# Side-chain substitutions in a minibinder against a CRISPR-associated protein

The target is a CRISPR-associated protein from Methanosarcinaceae.

Target sequence: MKYWLAFIGSSPFAVINTIWAACREESYVPEHVKFLTNRELKEEWKDTIGNWVPTLLEKYGVIDPLYSTENIVETDFQMIHNKYRSLLSEIGENDEVAVDITPGRKYMSAISMEVGLEMGVDHVYYMHLSDNRYQNSPYPLIPKHRHALIDMKKEFYDNTSVGEDE

Starting binder: NKRKKMKKLLKEYYKEFYKKYYGEDPSDEYLDEHADDLLDYYFGDDGEENEEFDENIKEFLSLMQ

A model of the two together, with the target as the first chain:
């Protein structure tokens, strides 16, 4: 089974667009999506993500995508770290896991990268926007040259992969 | 023409998302710049047909339903 773990920050499209790009550009289509969210996040943003993400996964061929959220307190760094690790530890060795470091605060991205790499996740995705005016636009409404999906694990380990030369 | 019709549609969506997140209406200049930036990338100087753009828009519209 393919899993996706991410924080939800102030921009629902930072969450949605990275999944979208992974589906289209990397053929990584999650069947189970888990989010860590501040209980104080606007209900409108939770509803937007909860409607768009399962629908997107269904259109990419997932039957009954699994979608779950867990609440965090943004200032309780130890609780966030422990919960993130716990969620990753629940995923079986035969399953694939992607972590997304795009959404959330900088420390959330740092936790995601550190713990994700330590626990051997299959992908560490980051969506780079070269133009921040698109930060609140859905993926198809962002010109392709204004965004780049980066698998940080591939870049981190494959940076020494000079065998892609001719 | 297709580009002109699509620009109008794109500006409506850019306005909707801008209003939702910033709580105010964007300028028409903002809307023109965003729509033209997207359309220039896909259509450039070579015409009004682009298979990738058409697929992207169809995918986006299917999620808006």
């Amino acid at each position: 089974m393919k899993y996706w773990l991410a924080f939800i920050g102030s921009s629902p499209f930072a969450v949605i667009n990275t999944i979208w790009a992974a589906c289209r550009e990397e053929s990584y289509v999650p069947e189970h999506v888990k989010f860590l969210t501040n209980r104080e996040l606007k209900e409108e943003w939770k509803d937007t993500i909860g409607n768009w993400v399962p629908t997107l996964l269904e259109k990419y061929g997932v039957i009954d995508p699994l979608y779950s959220t867990e609440n965090i307190v943004e200032t309780d760094f130890q609780m966030i770290h422990n919960k993130y690790r716990s969620l990753l530890s629940e995923i079986g060795e035969n399953d694939e896991v992607a972590v997304d470091i795009t959404p959330g605060r900088k420390y959330m991205s740092a936790i995601s990268m550190e713990v994700g790499l330590e626990m051997g996740v299959d992908h560490v995705y980051y969506m780079h926007l070269s133009d921040n005016r698109y930060q609140n636009s859905p993926y198809p409404l962002i010109p392709k040259h204004r965004h780049a999906l980066i698998d940080m694990k591939k870049e981190f380990y494959d940076n020494t992969s000079v065998g892609e030369d001719e | 023409n297709k580009r002109k019709k699509m620009k109008k549609l794109l500006k409506e969506y850019y306005k909707e998302f801008y209003k939702k997140y910033y709580g105010e209406d964007p300028s028409d200049e903002y809307l023109d710049e965003h729509a033209d930036d997207l359309l220039d990338y896909y259509f450039g100087d070579d015409g009004e047909e682009n298979e990738e753009f058409d697929e992207n828009i169809k995918e986006f519209l299917s999620l808006m339903q």

All structures and binding outcomes described here are computed, and none has been measured.

## 1. N56H

N56H, in binder helix 3, lowers predicted affinity relative to the parent, the best design so far. Histidine keeps the asparagine's hydrogen bond to target R24 and adds packing against it, while binder H34 loses its backbone hydrogen bond to target Y134. These contacts do not clearly explain the decline. N56 stays.

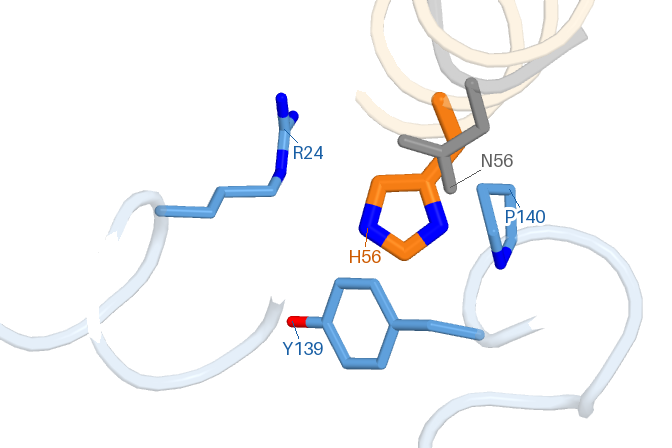
N56H beside target R24, Y139 and P140, with the old side chain gray, the new one orange and target residues blue. Here and below, any dashes link polar atoms that lie close in one sampled model; the description keeps to bonds found in a majority of the models.

## 2. Y13R

Y13R, in helix 1, is predicted to be strongly deleterious. The tyrosine only grazes target L141, and arginine makes no lasting contact. Binder Y14 and H34 lose hydrogen bonds to target L141 and Y134, respectively. Y13, which is retained, may help position the residues that bind.

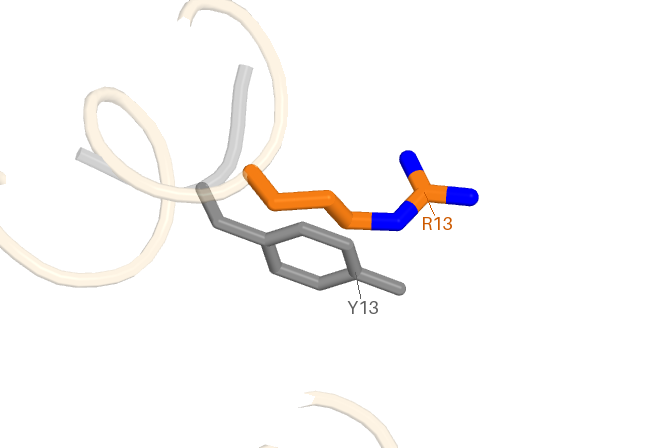
Y13R with the old binder superimposed on the new pose, and no target residue near enough to draw.

## 3. L38M

With L38M in helix 2, the modelled interface improves. Methionine rests against target L141 and P143, as leucine did, and binder Y42 now reaches target P143 and hydrogen-bonds to the backbone of K144. The flexible, unbranched side chain may let the helix settle better against this loop. The variant becomes the parent.

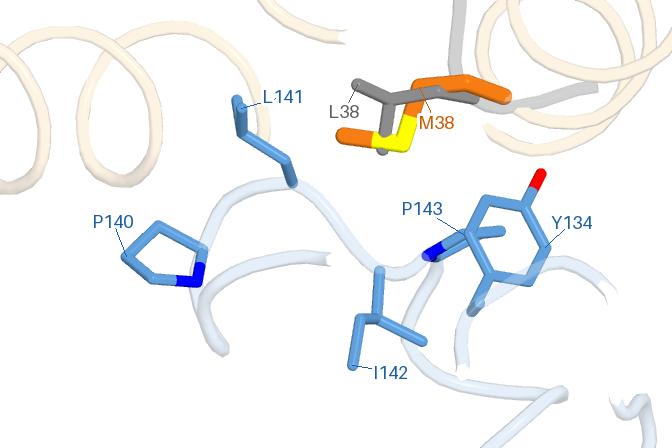
L38M among target Y134, P140, L141, I142 and P143.

## 4. I57Y

I57Y, in helix 3, greatly reduces predicted binding. Tyrosine turns a marginal contact with target L141 into real packing, but binder Y41 and Y42 lose their hold on target P143, and binder F17 leaves target W52. The larger ring probably gains its contact by disturbing the surrounding fit, and is discarded.

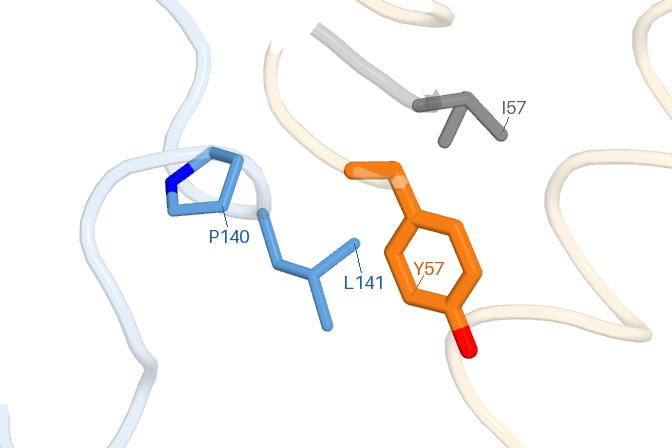
I57Y near target P140 and L141.

## 5. L10W

L10W, in helix 1, is predicted to be very harmful. Both side chains merely brush target L141. Binder Y14 switches its hydrogen bond from the target L141 backbone to S137, and binder Y41 loses target P143. The indole may be too bulky for the binder's own packing, so leucine remains.

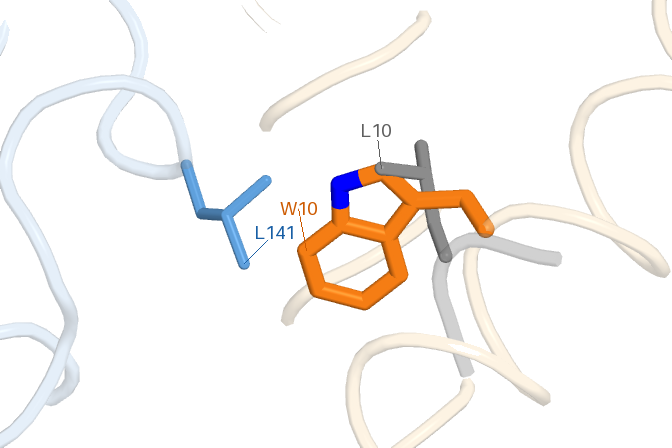
L10W next to target L141.

## 6. Y42H

The modelled interface deteriorates sharply with Y42H in helix 2. Tyrosine lies against target P143 and hydrogen-bonds to the K144 backbone, whereas histidine holds neither, presumably because it is too short. The salt bridge from binder E52 to target K144 also disappears. Y42 is kept.

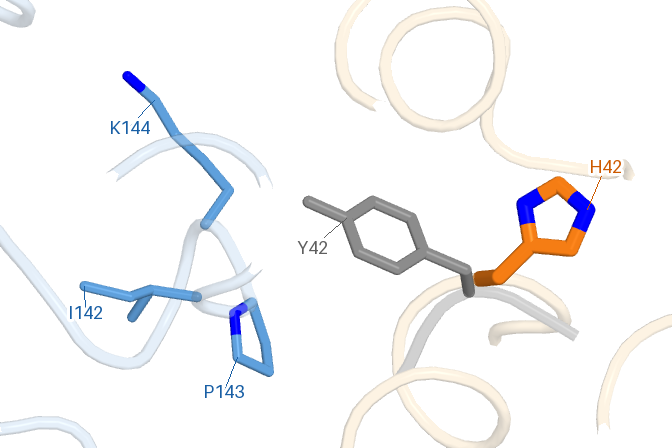
Y42H beside target I142, P143 and K144.

## 7. D37Q

D37Q, in helix 2, gives far lower predicted affinity. The aspartate forms a salt bridge with target R146, hydrogen-bonds to Y134 and nestles against R133 and Y134. With glutamine, the binder cannot be placed reliably. The short, charged side chain seems worth keeping despite the like charge of nearby target D131.

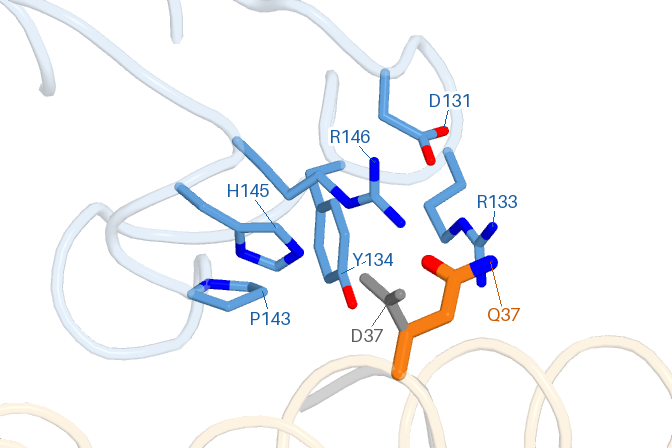
D37Q superimposed on the parent's pose, with target D131, R133, Y134, P143, H145 and R146.

## 8. K20T/D37W

K20T/D37W, in helices 1 and 2, is predicted to be severely deleterious and is dropped. Binder K20 only skims target E44 and T48, whereas D37 pairs with target R146. The variant's position on the target is uncertain. Loss of the carboxylate is the likelier cause, although this trial cannot separate the substitutions.

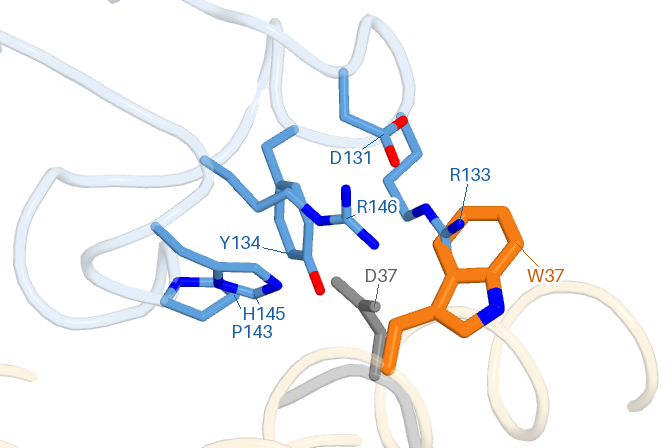
D37W from the double variant, overlaid on the parent's pose with target D131, R133, Y134, P143, H145 and R146.

## 9. D37W

D37W alone also greatly reduces predicted binding. Again no dependable binding mode emerges, so K20T is not needed for the loss. A large, neutral indole cannot form the salt bridge to target R146 and probably crowds this polar site. The parent stands.

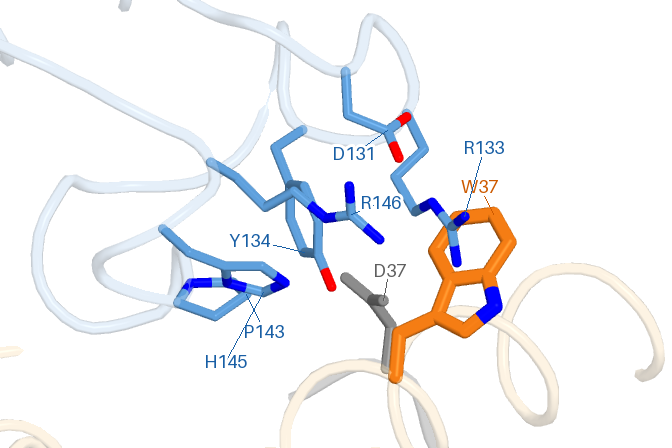
D37W overlaid on the parent's pose, with target D131, R133, Y134, P143, H145 and R146.

## 10. F17I/F60M

F17I/F60M, in helices 1 and 3, is predicted to be roughly neutral. Isoleucine keeps contact with target F13, W52 and P138 but loses L141, while methionine covers target P138, P140 and L141 as phenylalanine did. Binder N56 gains a hydrogen bond to the target P140 backbone, and binder E52 loses its salt bridge to target K144. Nonpolar bulk apparently suffices without rings, but the pair is not adopted.

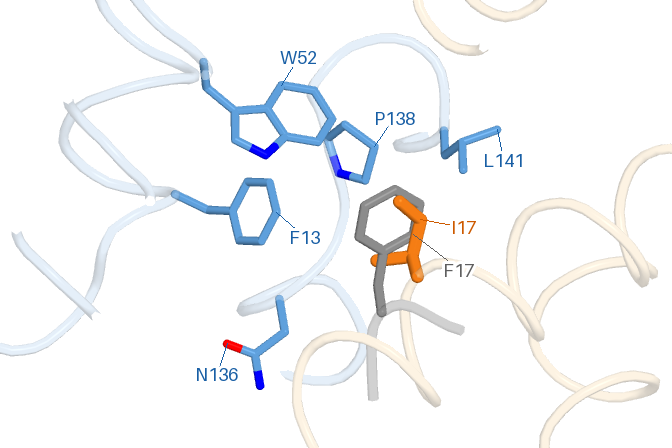
F17I among target F13, W52, N136, P138 and L141.

## 11. D37W/E59F

Predicted affinity is much lower with D37W/E59F, which is set aside. Binder E59, in helix 3, forms a salt bridge with target R24 and hydrogen bonds with W20 and Y60, which phenylalanine cannot supply. The variant has no reliable placement, but neither does D37W alone, so the effect of E59F remains unknown.

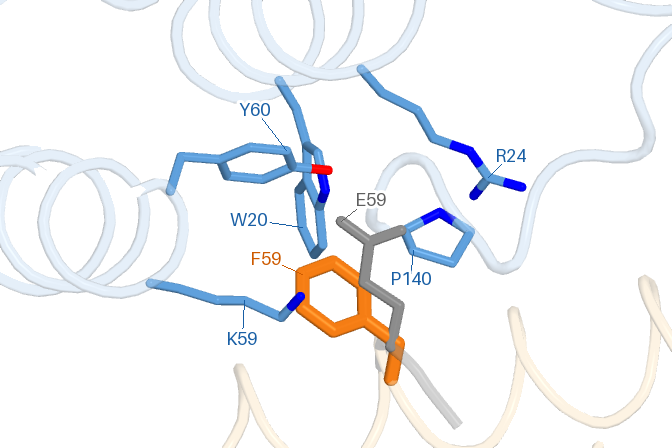
E59F superimposed on the parent's pose, with target W20, R24, K59, Y60 and P140.

## 12. H34Y/D54R

H34Y/D54R, in helices 2 and 3, is predicted to be harmful. Histidine contacts target R133 and Y134, while tyrosine gives up R133 and hydrogen-bonds to the L141 backbone. Binder Y14 loses its own bond to that backbone, suggesting competition, and binder Y41 loses target P143. Neither residue at binder position 54 engages the target consistently, though an indirect effect is possible. Both substitutions are dropped.

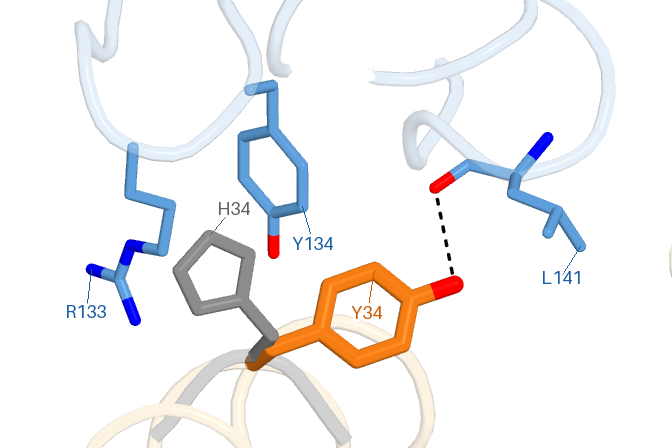
H34Y near target R133, Y134 and L141.

## 13. L63M

L63M, in helix 3, is predicted to be beneficial. Methionine preserves the leucine's contacts with target W20, W52, T55 and L56 and extends to K59. Its longer, pliable chain probably fits this largely hydrophobic patch more fully. The new parent carries L38M/L63M.

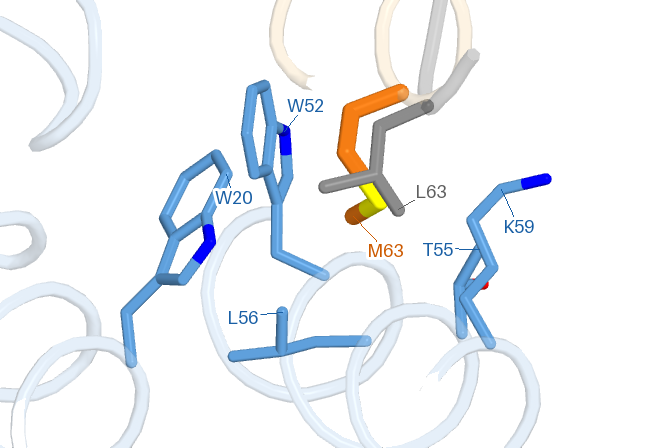
L63M among target W20, W52, T55, L56 and K59.

## 14. H34F

H34F, in helix 2, leaves predicted binding essentially unchanged. Phenylalanine trades the histidine's hydrogen bonds and its contact with target R133 for packing against Y134 and L141. Binder Y14 again moves from target L141 to S137, so that shift need not be costly and may not explain the earlier declines. H34 is retained.

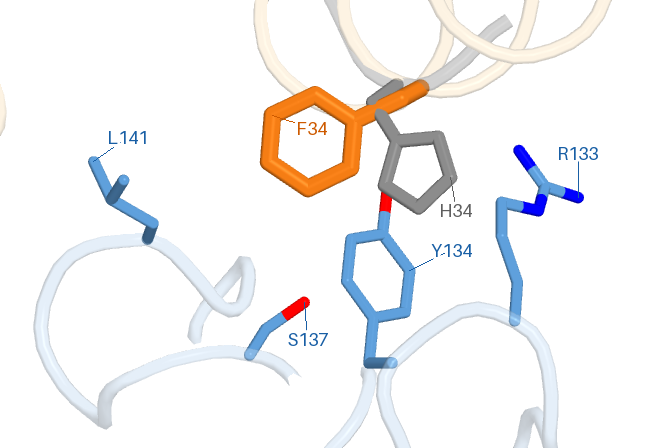
H34F beside target R133, Y134, S137 and L141.

## 15. Y21F/E55F

Predicted binding is improved by Y21F/E55F, in helices 1 and 3. Binder Y21 contacts target T48 and hydrogen-bonds to W52, whereas F21 lies against target P12, F13 and N136. Binder F55 settles against target R24, which glutamate hardly reached, possibly making a cation–π interaction. Binder Y22 gains a hydrogen bond to target N136, while binder H34 loses one to target Y134. Neither substitution can be credited alone, and both pass into the parent.

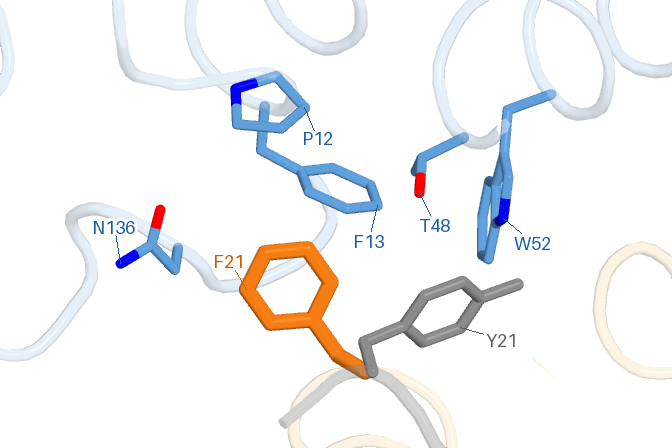
Y21F among target P12, F13, T48, W52 and N136.

## 16. D37Q

In this parent, D37Q is again predicted to be highly deleterious. Glutamine cannot reproduce the salt bridge to target R146, and the binder's placement becomes uncertain. The gains elsewhere do not appear to compensate, so aspartate stays.

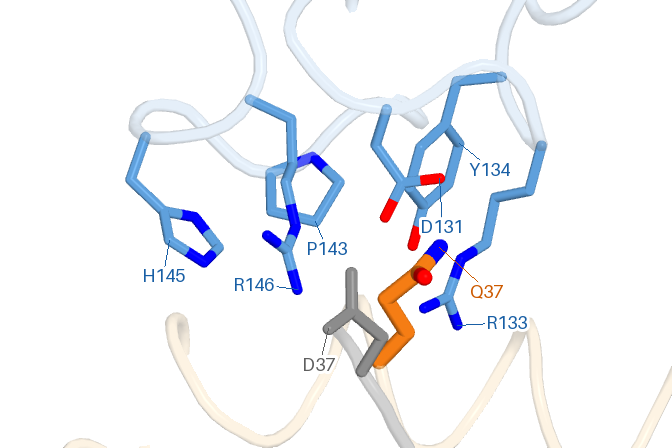
D37Q laid over the updated parent's pose, with target D131, R133, Y134, P143, H145 and R146.

## The final design and what the predictions favor

The best design carries Y21F/L38M/E55F/L63M. Its interface is modelled with confidence, and its predicted binding is far better than that of the starting binder.

Final binder: NKRKKMKKLLKEYYKEFYKKFYGEDPSDEYLDEHADDMLDYYFGDDGEENEEFDFNIKEFLSMMQ

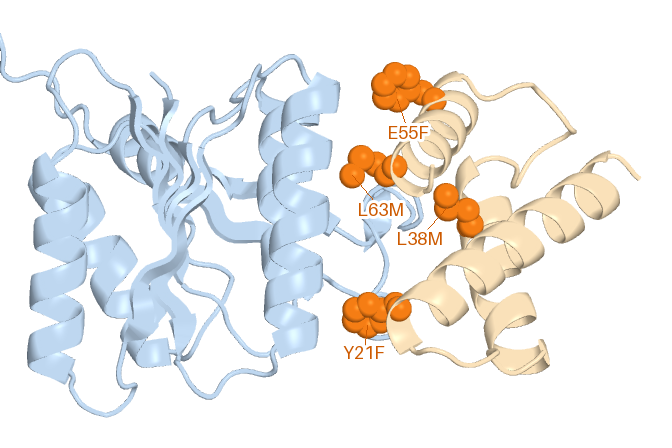
The final complex, with the target pale blue, the binder pale orange and side chains that differ from the start as orange spheres.

Along the target loop, the predictions favor aspartate at binder position 37, facing target R133, Y134 and R146. They also favor methionine at 38 against target L141 and P143, and tyrosine at 42 to reach the K144 backbone. Binder Y14, Y22 and Y41 contact the same stretch, though none was varied. Position 34 accepts histidine or phenylalanine.

Hydrophobic side chains suit the rest of the site: methionine at binder position 63 against target W20 and W52, and aromatic or aliphatic residues at 17 and 60 around target P138. Phenylalanines at 21 and 55 are favored as a pair. Binder N56 and E59 supply polar partners for target R24, although the need for E59 is not isolated.

The predictions argue against replacing binder D37 with glutamine or tryptophan, and against histidine at 42 or 56. They also disfavor bulky rings at 10 and 57 and arginine at 13, positions that scarcely meet the target but probably support the side chains that do.